# Side-chain substitutions in a minibinder against a DhaL domain-containing protein

The target is a DhaL domain-containing protein from Pseudomonadota.

Target sequence: MHDADGVQAAARTLNAESVRRAARVAQDVFSGPLEQTLNEADGRLGDGDTGVTLRRVFARVHAAAQETGGDLGELLGACGRAAAGATGSSLGTLCAVAMLQAGKACSGRTDLPWRDLGGLLQSLVPPLLERGQTQLGDKTVLDMLHAVAQAIANLDEPAAQARAAHAAARQTLDAFRGRPCRIGRARMFGERSVGMDDPGMLALAGLIAALDA

Starting binder sequence: SVNFKGMTEDEIKAEFRKNFKAALASGILKFDDEDGEEELEKRFEVNFYALKVELEMNDDDGVIDMDAFFKAFR

Every structure and effect on binding described here comes from computation, with no experimental measurement behind it.

## V46D + V53F

V46D + V53F ranks far lower than the starting design, which remains the running best. Both positions are on binder helix 2, where Val46 sits against the target's Ala84 and Thr93, and Val53 against its Leu100 and Lys104. The variant cannot be placed reliably on the target, so there are no new contacts to read. Burying a carboxylate at 46 could be costly, and a ring at 53 could be too bulky, but the pair doesn't separate these effects.

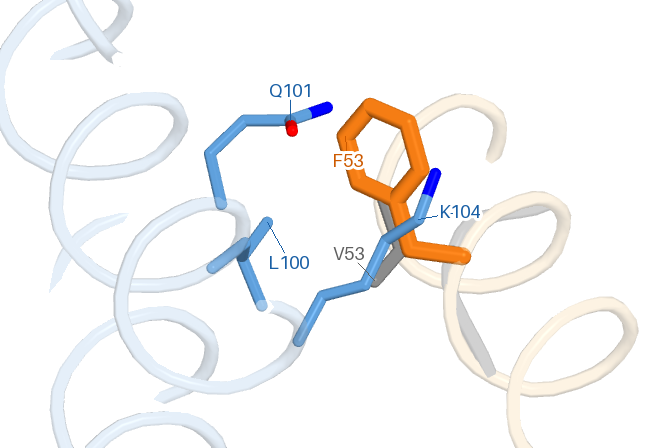
V53F laid onto the earlier design's pose near Leu100, Gln101 and Lys104, with the old side chain gray, the new one orange and target residues blue. Here and below, any dashes link polar atoms that lie close in one sampled model; only those that persist from model to model count as bonds in the text.

## D32T + E56M

The predicted effect of D32T + E56M is strongly negative. In the running best, Asp32 in a binder loop forms a salt bridge with target Arg60, and Glu56 on helix 2 forms another with target Lys104. Both replacements are neutral, and no dependable binding mode emerges. Losing the charge pairs is a plausible cause, though either substitution might dominate.

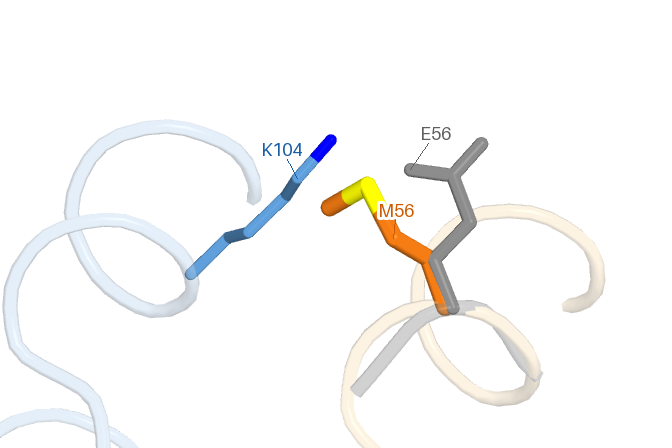
E56M laid onto the earlier design's pose, beside target Lys104.

## E45T

E45T is a poorer predicted binder than the running best. Glu45, on helix 2, only grazes target Arg131, whereas threonine rests against it, and the backbone of binder Arg74 gains a hydrogen bond to target Arg60. These added contacts don't explain the drop.

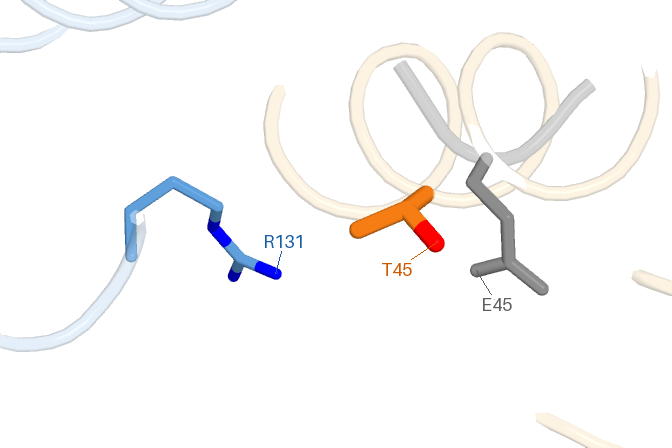
E45T beside target Arg131.

## Y49E + A50W

With Y49E + A50W, the design is predicted to bind far more weakly. Tyr49 on helix 2 lies across the target's Val97 and Leu100 and hydrogen bonds to its Gln101, while the neighbouring Ala50 also meets Leu100. The variant has no trustworthy placement. It brings both a charge and a very large ring to a hydrophobic patch, and either could disrupt the fit.

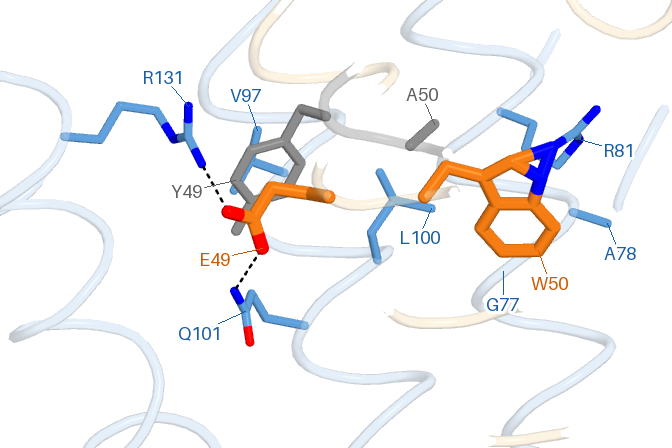
Y49E + A50W with target residues including Arg81, Val97, Leu100 and Gln101.

## A50L

A50L alone also ranks far lower. The methyl group of binder Ala50 sits against target Leu100, and with leucine there the complex is no longer modelled with confidence. Since leucine is also hydrophobic, size is the likely problem: helix 2 seems to approach the target too closely here for a larger side chain.

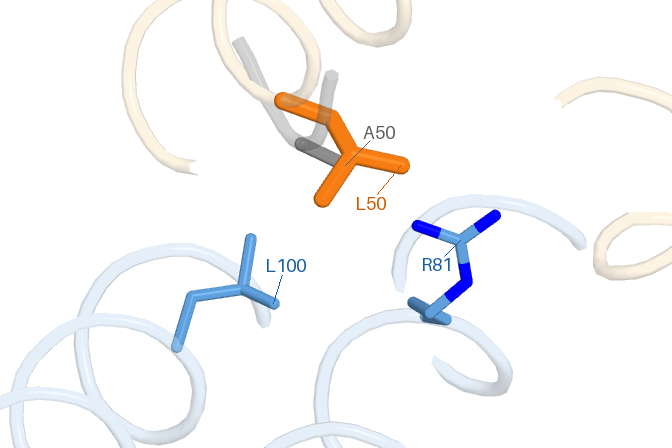
A50L with target Arg81 and Leu100.

## Y49I + F73H

Y49I + F73H is a much poorer predicted binder. Isoleucine lacks the ring that Tyr49 lays over target Val97 and Leu100, and its side chain cannot hydrogen bond to Gln101. On binder helix 3, Phe73 covers the target's Arg81, Ala84 and Gly85, a job the smaller, more polar histidine may do less well. The variant's placement is uncertain, and neither substitution can be singled out.

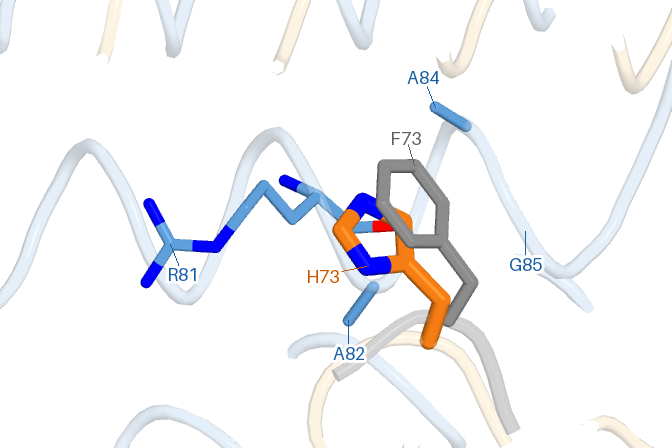
F73H with target Arg81, Ala82, Ala84 and Gly85.

## Y49A

Y49A has a large negative predicted effect. Alanine removes both the ring and the hydroxyl from the residue that engages target Val97, Leu100 and Gln101, and no convincing complex results. This single substitution suggests that binder Tyr49 is an anchor, though it doesn't say whether packing or hydrogen bonding matters more.

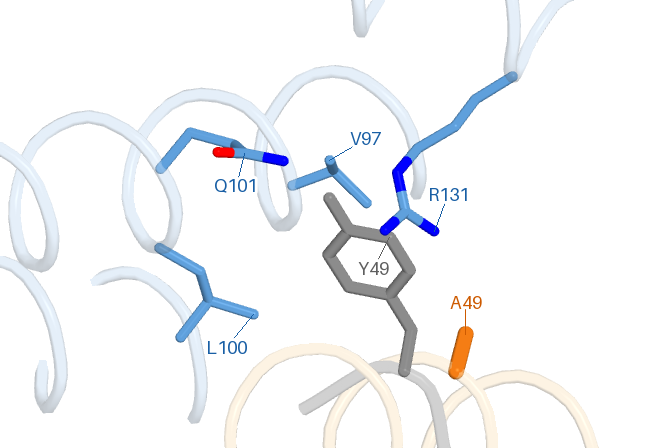
Y49A with target Val97, Leu100, Gln101 and Arg131.

## A72S

A72S ranks higher and becomes the running best. Ala72 on helix 3 simply leans on target Arg81. Serine keeps that contact and adds a hydrogen bond to the same arginine. The gain probably comes from giving a polar target residue a partner with very little added bulk.

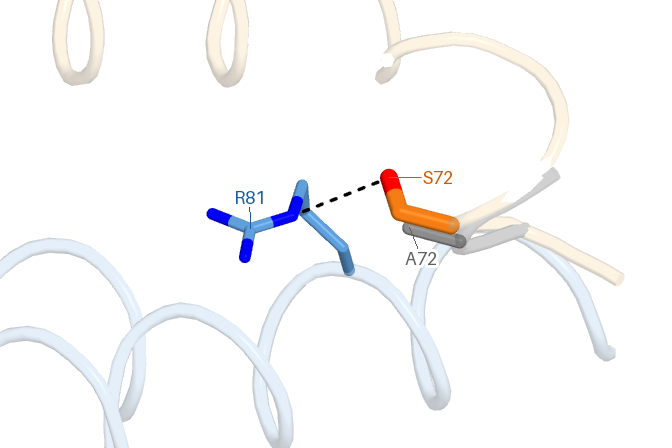
A72S beside target Arg81.

## V53L

Added to A72S, V53L is predicted to bind more tightly and is carried forward. Leucine touches the same target residues as valine, Leu100 and Lys104, but contacts shift elsewhere. Binder Glu39 now meets target Gly88, binder Lys42 hydrogen bonds to target Ser90, and binder Val46 reaches target Val97, while binder Phe73 loses target Gly85. The longer aliphatic side chain may seat helix 2 better along its length.

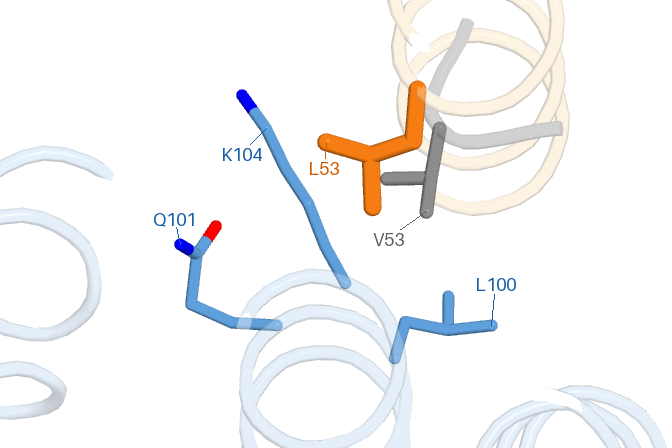
V53L with target Leu100, Gln101 and Lys104.

## R43D

R43D ranks far below the running best and is dropped. Arg43 on helix 2 hydrogen bonds to the backbone of target Gly85 and lies along Thr87 and Gly88, where a target helix gives way to a loop. With aspartate, no reliable arrangement is found. Backbone carbonyls at the end of a helix generally suit a long, positive hydrogen bond donor, so a short, negative side chain is likely a poor match.

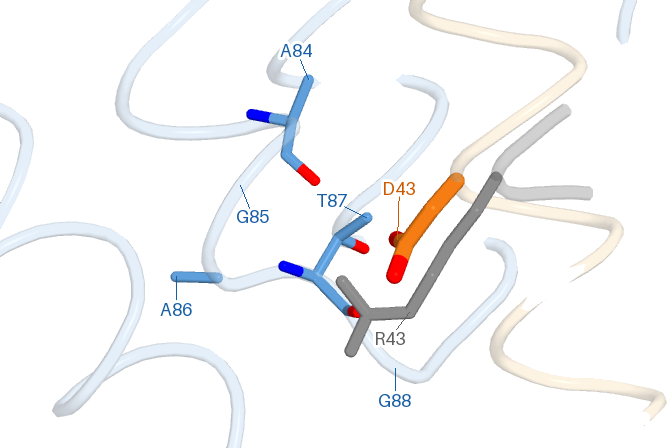
R43D with the target stretch from Ala84 to Gly88.

## N47F

For N47F the predicted effect is positive, and the substitution joins the running best. Asn47 on helix 2 has no consistent contact with the target, whereas phenylalanine reaches target Ala84. Binder Val46 and Phe73 already touch that alanine, so the new ring plausibly extends an existing hydrophobic cluster.

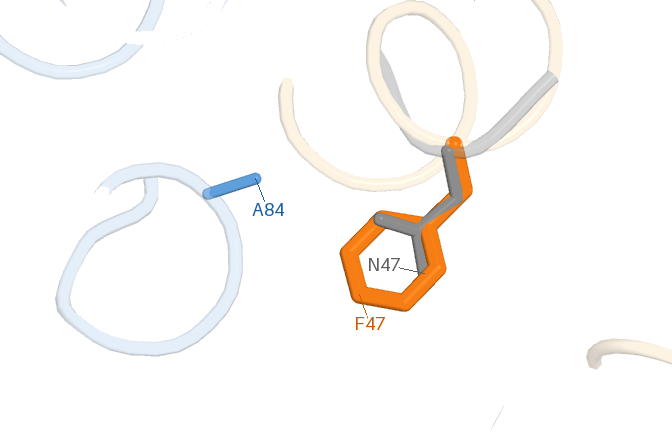
N47F beside target Ala84.

## K42N + L53I

K42N + L53I is a better predicted binder, and both substitutions are kept. On helix 2, Lys42 touches and hydrogen bonds to target Ser90. Asparagine trades this for hydrogen bonds to the target's Gly88 backbone and Arg131, which suits an amide able to both donate and accept. It also removes a positive charge near that arginine. Binder Ile53 keeps leucine's contacts with target Leu100 and Lys104. The visible change is at 42, but the gain can be assigned only to the pair.

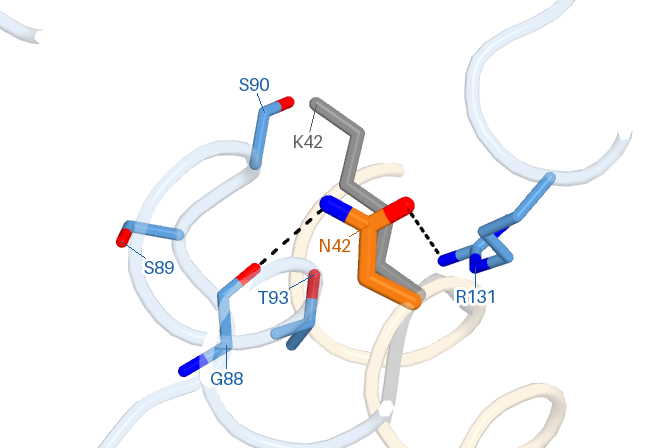
K42N with target Gly88, Ser89, Ser90, Thr93 and Arg131.

## M57L

M57L leaves the ranking essentially unchanged, so the running best keeps methionine. By now Met57 on helix 2 only brushes target Ser107, and leucine makes fuller contact with it. Extra nonpolar contact with a small polar residue at the edge of the site apparently adds little.

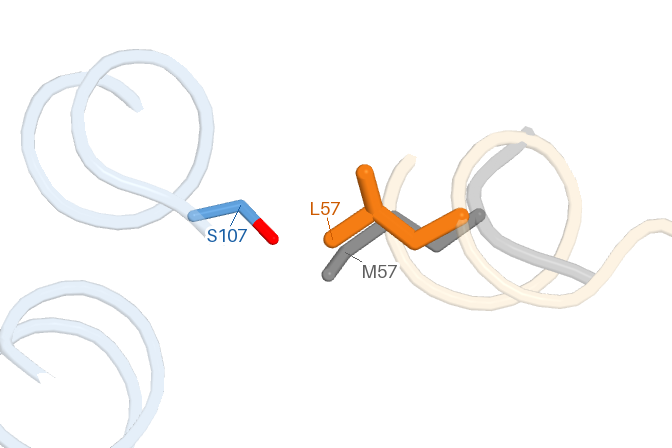
M57L beside target Ser107.

## Y49T + F73M

Y49T + F73M is predicted to bind more weakly and is not kept. Binder Thr49 loses target Val97 and the hydrogen bond to Gln101, retaining only glancing contact with Leu100 and Gln101. Binder Met73 still lies against target Arg81, but lacks Phe73's contact with Ala84 and its backbone hydrogen bond to Arg60. Binder Asn42 gains contact with target Thr93. Thinner packing where the two rings were probably explains the decline, in unknown shares.

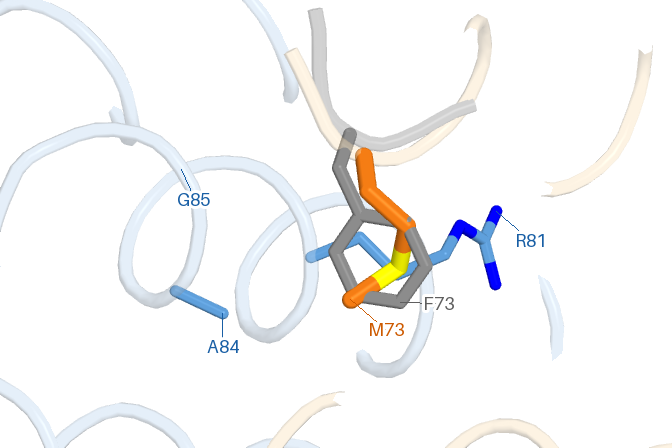
F73M with target Arg81, Ala84 and Gly85.

## E45K

The predicted effect of E45K is about neutral, and Glu45 stays. Lysine, like glutamate, hardly reaches target Arg131. Elsewhere, the backbone of binder Asn42 gains a hydrogen bond to that arginine, and binder Met57 settles against target Ser107. Tolerance of a charge reversal argues against lost charge as the reason E45T ranks lower. Threonine's weaker helix propensity would fit both results, although the two variants have different backgrounds.

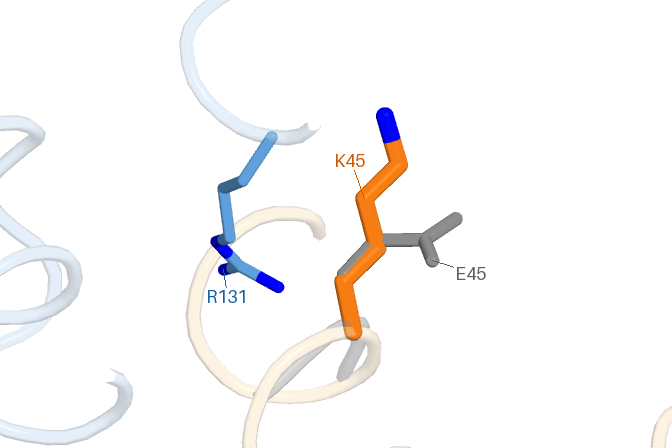
E45K beside target Arg131.

## K42N + N47F + V53I + A72S

The best design overall carries these four substitutions relative to the start. It ranks far higher than the starting design, and its interface is predicted with confidence.

Final binder sequence: SVNFKGMTEDEIKAEFRKNFKAALASGILKFDDEDGEEELENRFEVFFYALKIELEMNDDDGVIDMDAFFKSFR

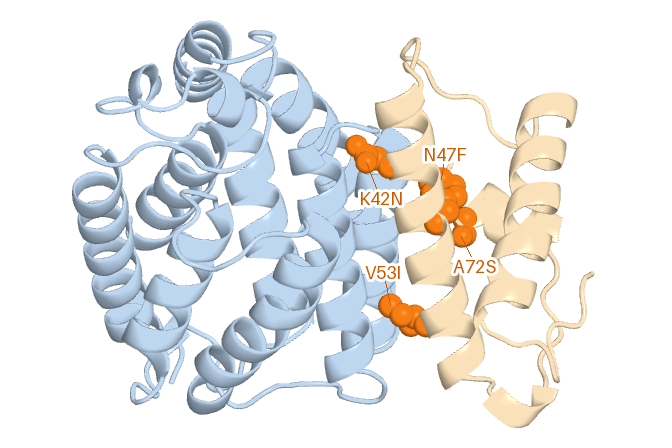
The whole final complex, with the target pale blue, the binder pale orange and the side chains that differ from the start as orange spheres.

## What this target wants from a binder

The predictions favor a hydrophobic face on binder helix 2 against the target's Ala84, Thr93, Val97 and Leu100. That means tyrosine at 49, which also hydrogen bonds to target Gln101, a small alanine at 50, valine at 46, phenylalanine at 47, and leucine or isoleucine at 53. From helix 3, Phe73 adds packing on target Arg81 and Ala84.

Around this core, the favored polar residues are Arg43 for the target backbone at Ala84 and Gly85, Ser72 for target Arg81, and Asn42, tested only alongside Ile53, for target Gly88 and Arg131. The final model also has salt bridges from binder Glu56 to target Lys104 and from binder Asp33 to target Arg56. Binder position 57 accepts methionine or leucine, and 45 glutamate or lysine.

Single substitutions argue against alanine at 49, added bulk at 50, aspartate at 43 and threonine at 45. The predictions also disfavor an acid at 46 with a ring at 53, neutralizing both 32 and 56, and replacing both aromatics at 49 and 73, though these warnings rest on paired substitutions.